Client: The target is SCIN-D from Staphylococcus aureus: GSTGSSKSETTSHTYQHQALVDQLHELIANTDLNKLSYLNLDAFQKRDILAAHYIAKSAIRTKNLDQMTKAKQRLESIYNSISNPLHSQNN

The starting nanobody, numbered sequentially like the target, is: DVQLQASGGGSVQAGGSLRLSCVASQNISRFLSMGWYRQVPGSQRERVALISAERTDYAGSVEGRFTISRDNAKNSIYLQMNNLKPEDSAVYYCRAIGRRAYWGQGTQVTVSS

Structure prediction before any mutation:
Amino acid sequence: GSTGSSKSETTSHTYQHQALVDQLHELIANTDLNKLSYLNLDAFQKRDILAAHYIAKSAIRTKNLDQMTKAKQRLESIYNSISNPLHSQNN
Amino acid sequence: DVQLQASGGGSVQAGGSLRLSCVASQNISRFLSMGWYRQVPGSQRERVALISAERTDYAGSVEGRFTISRDNAKNSIYLQMNNLKPEDSAVYYCRAIGRRAYWGQGTQVTVSS
């Protein structure tokens, strides 16, 4: 059977979906509440972060590209707001 | 360094209104959240109102009377305080959560009977 000719277009579409899935998993891991204990977050911030995780996981499960893109943007905003450039460089 | 400048405090009769402002030295869309806290001498700072990109939250004692809002273009958050009561008298502090917690210097609110 032929395997190569459809791979470039299927790989492009599959790559787009898989790249978003991989990025979302990485963002969820980088915004894990255990890693953020140094901020002494209260229930308000924790609820926002956990909701963003839930929405991202739901978007991955349903394979909804628009929801995955929105979830990525939200998690990137959270990560960028709390990331410490000095800690990032040292890690 | 992030600096937060709170203003708008003052003296007002019970039932009156005040509007507090907090201006940040950087783009406030970069913070995870911001909010207002208040403190009377001898007590811990009490959460009053919180805001993030997604939500707001209020202490029960101020819900329905106070409204927090933000204006990203002006790098500011606001606290509209209506129907003020003597127990609202305190120093009000602006707070932002980003790479760490940042606090403003506070602005005094005094409500007379």

Consultant: Every structure and binding outcome we discuss is computed, and none is measured.

Client: The first trial is R100D in the binder's CDR3, where the arginine grazes target L39. What happens to binding?

Consultant: Predicted binding decreases, and no reliable pose emerges. Reversing the charge may matter, but so faint a contact explains little.

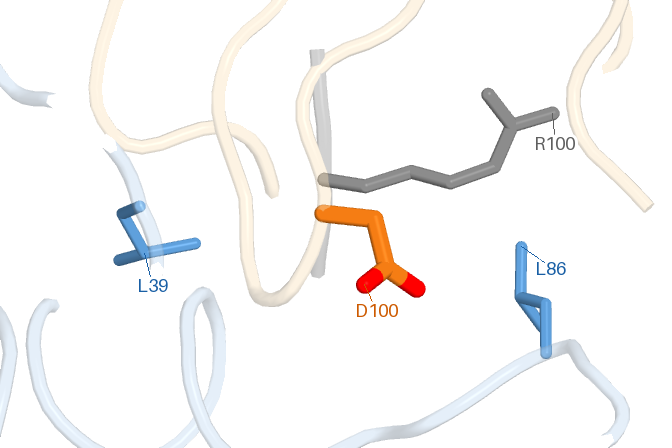
R100D near target L39 and L86, with the old side chain gray, the new one orange and target residues blue, as in every close-up. Only one of the repeated predictions is pictured each time, with dashes for its possible hydrogen bonds; the discussion ignores those that don't recur across predictions.

Client: Would R100N, at that same light contact with L39, be a step backward?

Consultant: Yes, predicted binding worsens sharply, again without a trustworthy pose. A neutral replacement also loses, so the trouble may be removing arginine more than adding an acid. R100 stays.

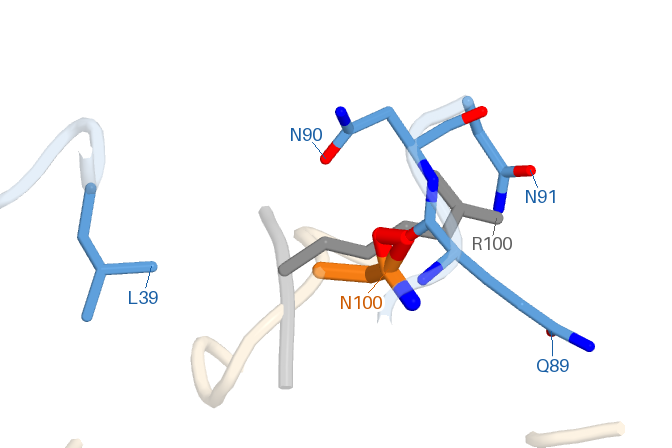
R100N with target L39, Q89, N90 and N91.

Client: Binder S33, in CDR1, rests against target F44 and hydrogen-bonds to target Q45. Tell me plainly whether S33T helps or harms.

Consultant: It harms predicted binding greatly, leaving the placement uncertain. Threonine keeps the hydroxyl but adds a methyl, for which there may be no room.

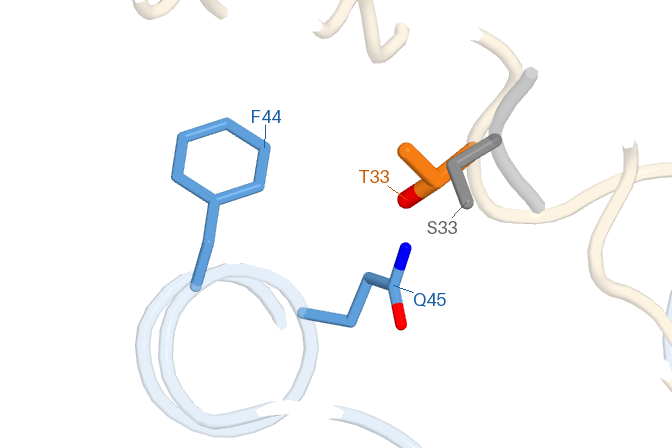
S33T with target F44 and Q45.

Client: Binder R30, in CDR1, only brushes target N80 and S81. Would swapping the current lead for the R30Q variant improve our hit?

Consultant: No, it's predicted to be a lateral change. Q30 hydrogen-bonds to target S81 through its backbone, which needs no particular side chain. We keep R30.

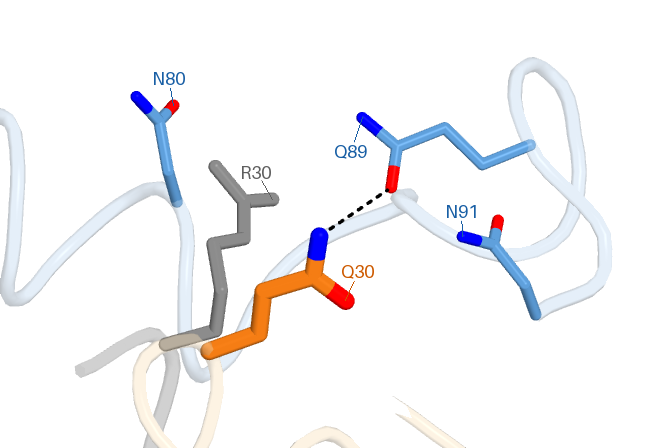
R30Q with target N80, Q89 and N91.

Client: Next door, binder F31 has just a glancing contact with target S81. What does F31Y do to binding?

Consultant: Predicted binding drops steeply, with no dependable pose. The added hydroxyl might disturb the shape of CDR1, though the contacts offer no explanation.

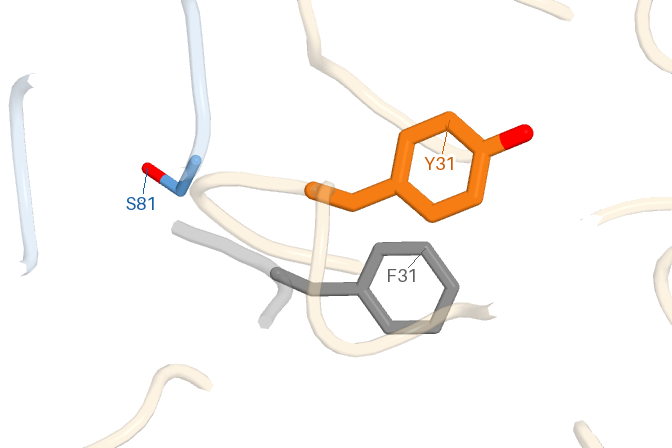
F31Y with target S81.

Client: In CDR2, binder R55 lies against target F44, hydrogen-bonds to its backbone and forms a salt bridge with target D48, while sitting near the like-charged target R47. Would R55N set us back?

Consultant: Yes, a long way in the prediction, and the pose becomes unclear. Asparagine is probably too short to cover F44 and reach D48, outweighing any relief from repulsion.

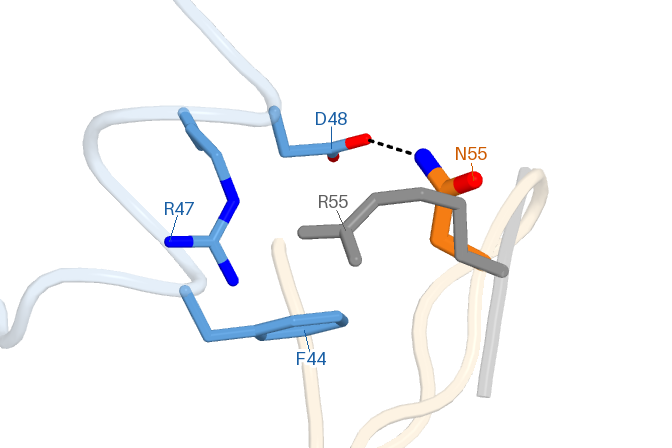
R55N with target F44, R47 and D48.

Client: Binder L50, also in CDR2, presses on target F44. Does L50A help or harm?

Consultant: It helps predicted binding. A50 still contacts F44, and the smaller side chain plausibly lets that ring settle more comfortably. This variant becomes the current lead.

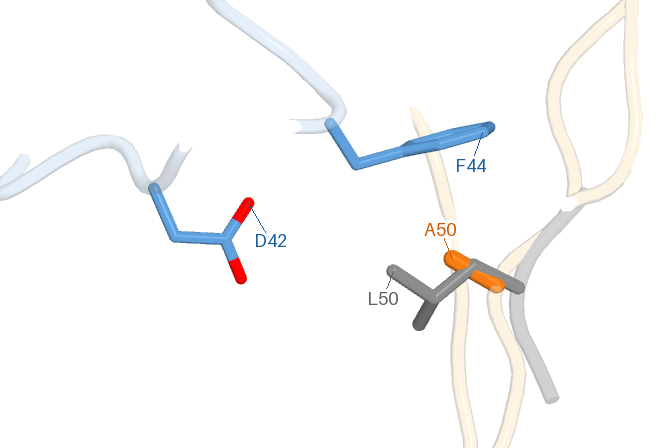
L50A with target D42 and F44.

Client: Binder I51 hardly meets target F44. Would adding I51T improve our hit?

Consultant: Yes, a predicted improvement, so it joins L50A. T51 is just as peripheral, but contacts shift elsewhere. Binder R95 gains a salt bridge to target D42 and a hydrogen bond to the target N40 backbone, and binder I97 meets target L41. Binder E54 and R55 lose their salt bridges to target R74 and D48, respectively. The benefit seems indirect, perhaps a reseating of the loops.

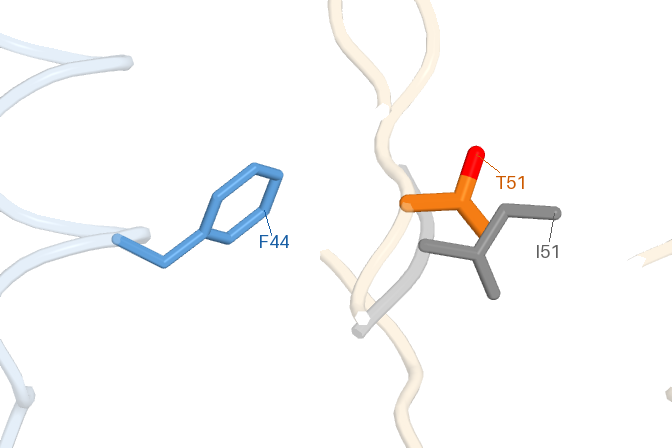
I51T with target F44.

Client: Suppose we introduce R95G in CDR3, where the arginine now holds target D42 and the N40 backbone. What happens?

Consultant: Predicted binding decreases drastically, and no convincing pose remains. Glycine has no side chain to make either bond, and it may also loosen the base of the loop.

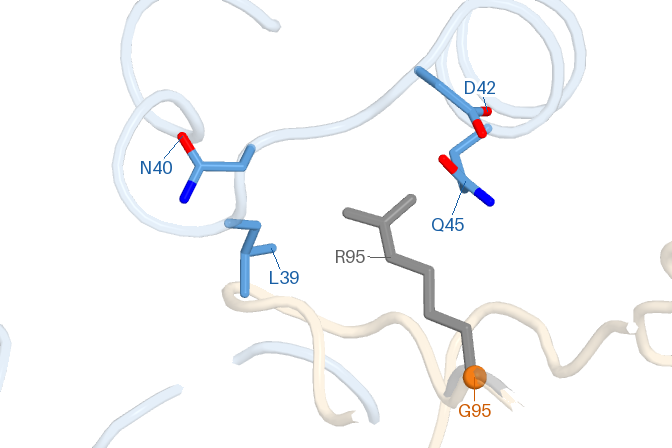
R95G, laid onto the earlier design's pose, with target L39, N40, D42 and Q45.

Client: Binder S52, in CDR2, sits against target F44 and hydrogen-bonds to target D48. Would S52Q be a step backward?

Consultant: Yes, a large predicted one, with no settled pose. Glutamine can hydrogen-bond too, but is probably too long for a space that suits serine.

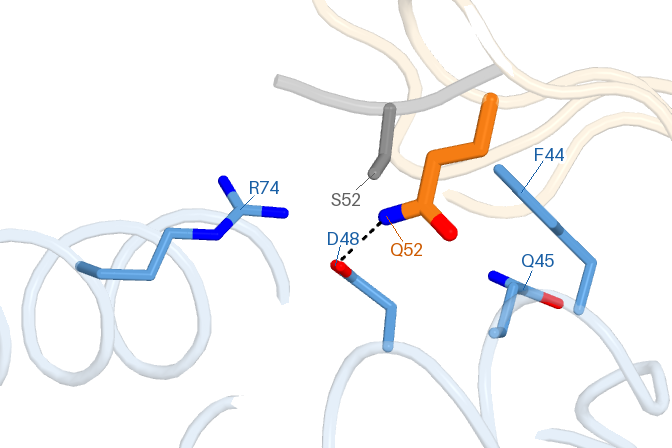
S52Q with target F44, Q45, D48 and R74.

Client: Back to binder A50, which touches target F44. Plainly, does A50R help or harm?

Consultant: It harms predicted binding badly, and the complex has no clear arrangement. A long, charged side chain likely crowds F44, consistent with alanine outperforming leucine here.

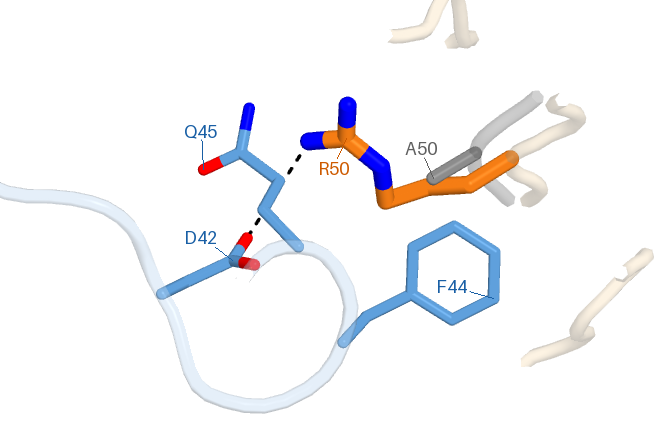
A50R with target D42, F44 and Q45.

Client: Binder L32, in CDR1, nestles against target Q45, I78 and I82. Would the L32D variant improve on the current lead?

Consultant: No, it's a major predicted setback, without a credible pose. The two isoleucines form a greasy patch, where aspartate would presumably shed its water and find no compensating partner.

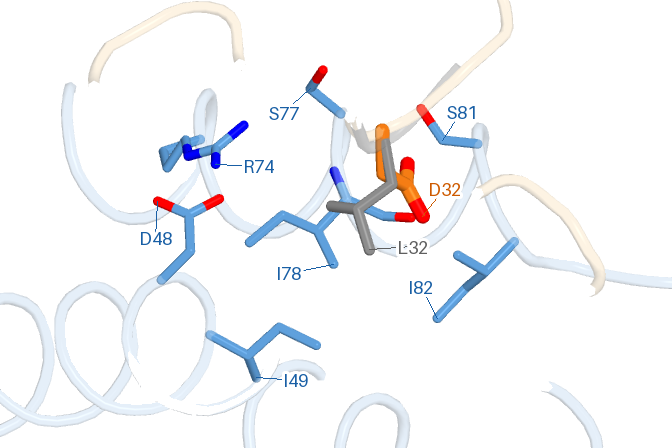
L32D, laid onto the earlier design's pose, with target D48, I49, R74, S77, I78, S81 and I82.

Client: What happens with S52F, replacing the serine that contacts target F44 and bonds to D48?

Consultant: Predicted binding falls heavily. F52 touches target F44, Q45, D48 and I49, but cannot make serine's hydrogen bond. Binder L32 loses target Q45 and I82, and binder S33 stops leaning on F44. Binder R55 regains its D48 salt bridge, though near the like-charged target R74, and binder R95 bonds to Q45. As with glutamine, bulk is the likely problem, here apparently displacing CDR1.

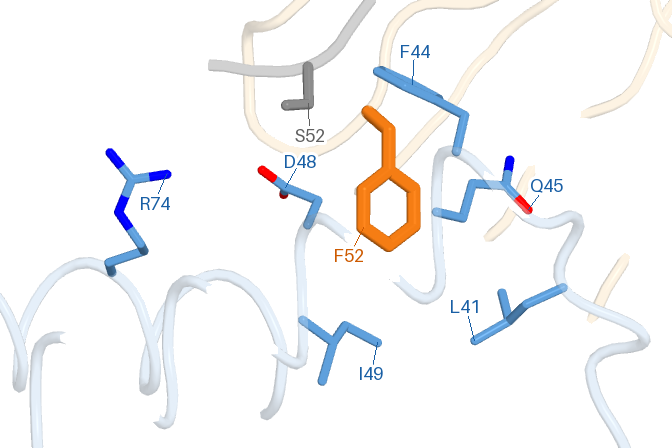
S52F with target L41, F44, Q45, D48, I49 and R74.

Client: Binder I97, in CDR3, lies against target L39, L41 and Q45. Would I97L be a step backward?

Consultant: Yes, predicted binding worsens greatly. L97 keeps L39 and Q45 but misses L41. The two side chains are the same size, so isoleucine's branching close to the backbone probably supplies the fit.

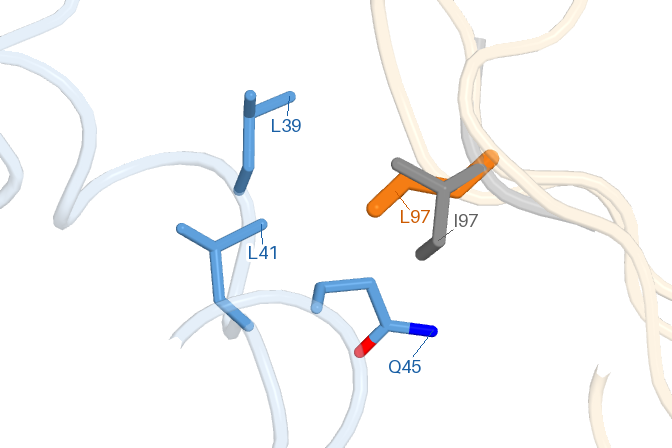
I97L with target L39, L41 and Q45.

Client: Binder T51 only skims target F44. Does T51M help or harm?

Consultant: Neither, really, in the prediction. M51 is equally marginal, while binder S33 shifts its packing from target F44 to Q45. The contacts don't reveal why methionine matches threonine when isoleucine trails it. T51 stays.

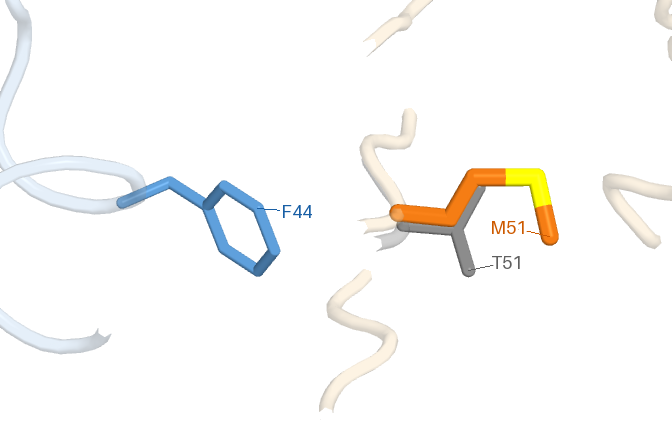
T51M with target F44.

Client: In the current lead, binder R30 hydrogen-bonds through its backbone to target S81. Would R30K improve our hit?

Consultant: No, the predicted move is sideways, so R30 remains. K30 keeps that bond, while binder D57 loses a salt bridge to target R47. As with glutamine, the side chain seems to matter little.

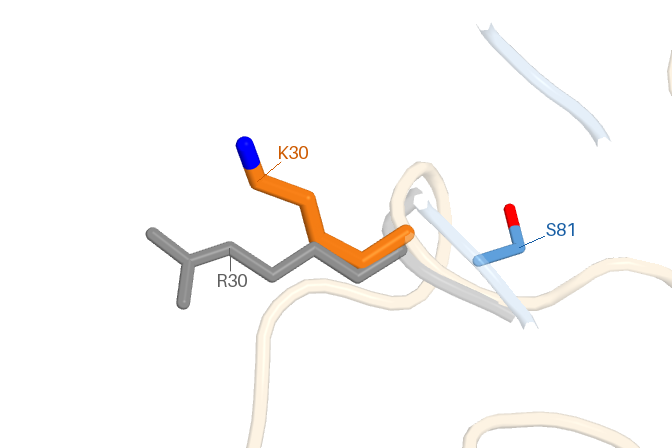
R30K with target S81.

Client: Binder R55 now rests on target F44 and D48, still close to target R47. What does R55P do to binding?

Consultant: Predicted binding decreases sharply. P55 retains only F44. Binder L32 loses target Q45, binder S33 moves its packing from F44 to Q45, and binder E54 leaves target R74, although binder R99 gains target N84. Like asparagine, proline lacks arginine's reach, and it may distort CDR2 as well.

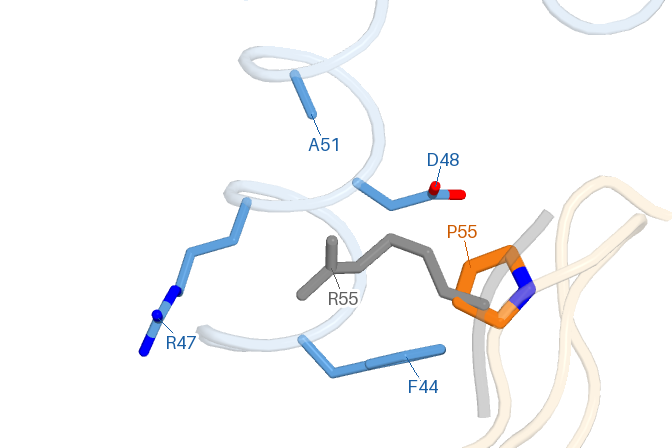
R55P with target F44, R47, D48 and A51.

Client: With T51 in place, would A50L, trading alanine's contact with target F44 for the original leucine, be a step backward?

Consultant: Yes, predicted binding worsens. L50 touches target D42 and F44. Binder E54 and R55 recover their salt bridges, and R55 its bond to the F44 backbone. However, the binder's own framework R47 loses its salt bridge to D42 and its contact with F44. Leucine may push that part of the target away from the framework.

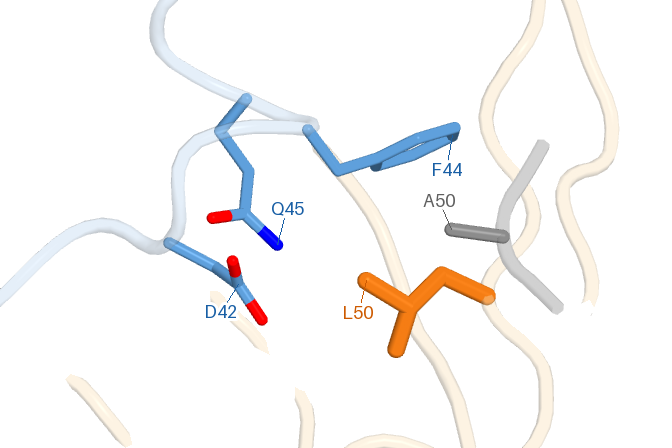
A50L with target D42, F44 and Q45.

Client: Binder E54, in CDR2, leans on target R74, currently without a salt bridge. Does E54W help or harm?

Consultant: It helps predicted binding, and we keep it. W54 spreads over target D48, R74, S77 and I78. Binder R55 regains its D48 salt bridge and F44 backbone bond, and now lies against target R47. That target arginine loses its salt bridge with binder D57, but also its closeness to the like-charged binder R47. The broad ring probably covers this helical surface better, while removing a negative charge near D48.

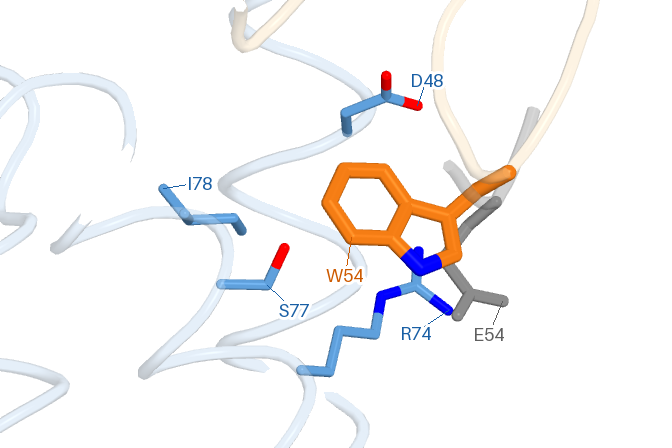
E54W with target D48, R74, S77 and I78.

Client: Which design comes out best overall?

Consultant: The one carrying L50A, I51T and E54W. It is predicted to bind far better than the starting nanobody, with a confidently modelled interface. Its sequence is: DVQLQASGGGSVQAGGSLRLSCVASQNISRFLSMGWYRQVPGSQRERVAATSAWRTDYAGSVEGRFTISRDNAKNSIYLQMNNLKPEDSAVYYCRAIGRRAYWGQGTQVTVSS

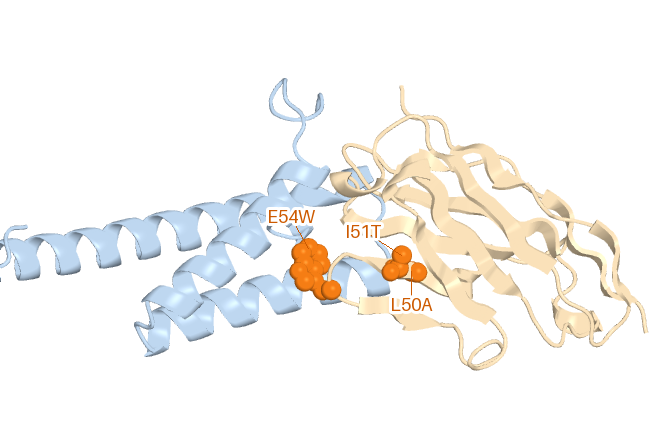
The whole final complex, with the target pale blue, the binder pale orange and the side chains that differ from the start as orange spheres.

Client: So what does this target want from a binder?

Consultant: The predictions favor a close fit around target F44, built from small binder residues: A50, plus S33 and S52, which hydrogen-bond to target Q45 and D48. Longer, charged side chains work around that center. Binder R55 pairs with target D48, and binder R95 and R47 pair with target D42, which framework Y37 also hydrogen-bonds, although R47 and Y37 go untested.

They also favor well-matched nonpolar shapes: binder L32 on target I78 and I82, I97 on target L39 and L41, and a broad W54 beside target R74 and I78. Binder position 30 tolerates glutamine or lysine, and position 51 does about as well with methionine as with threonine.

The predictions argue against enlarging binder positions 33, 50 or 52, putting an acid at 32, or shortening the arginines at 55 and 95. Even conservative substitutions such as I97L and F31Y are costly, and F31 and R100 appear worth keeping despite their faint contacts.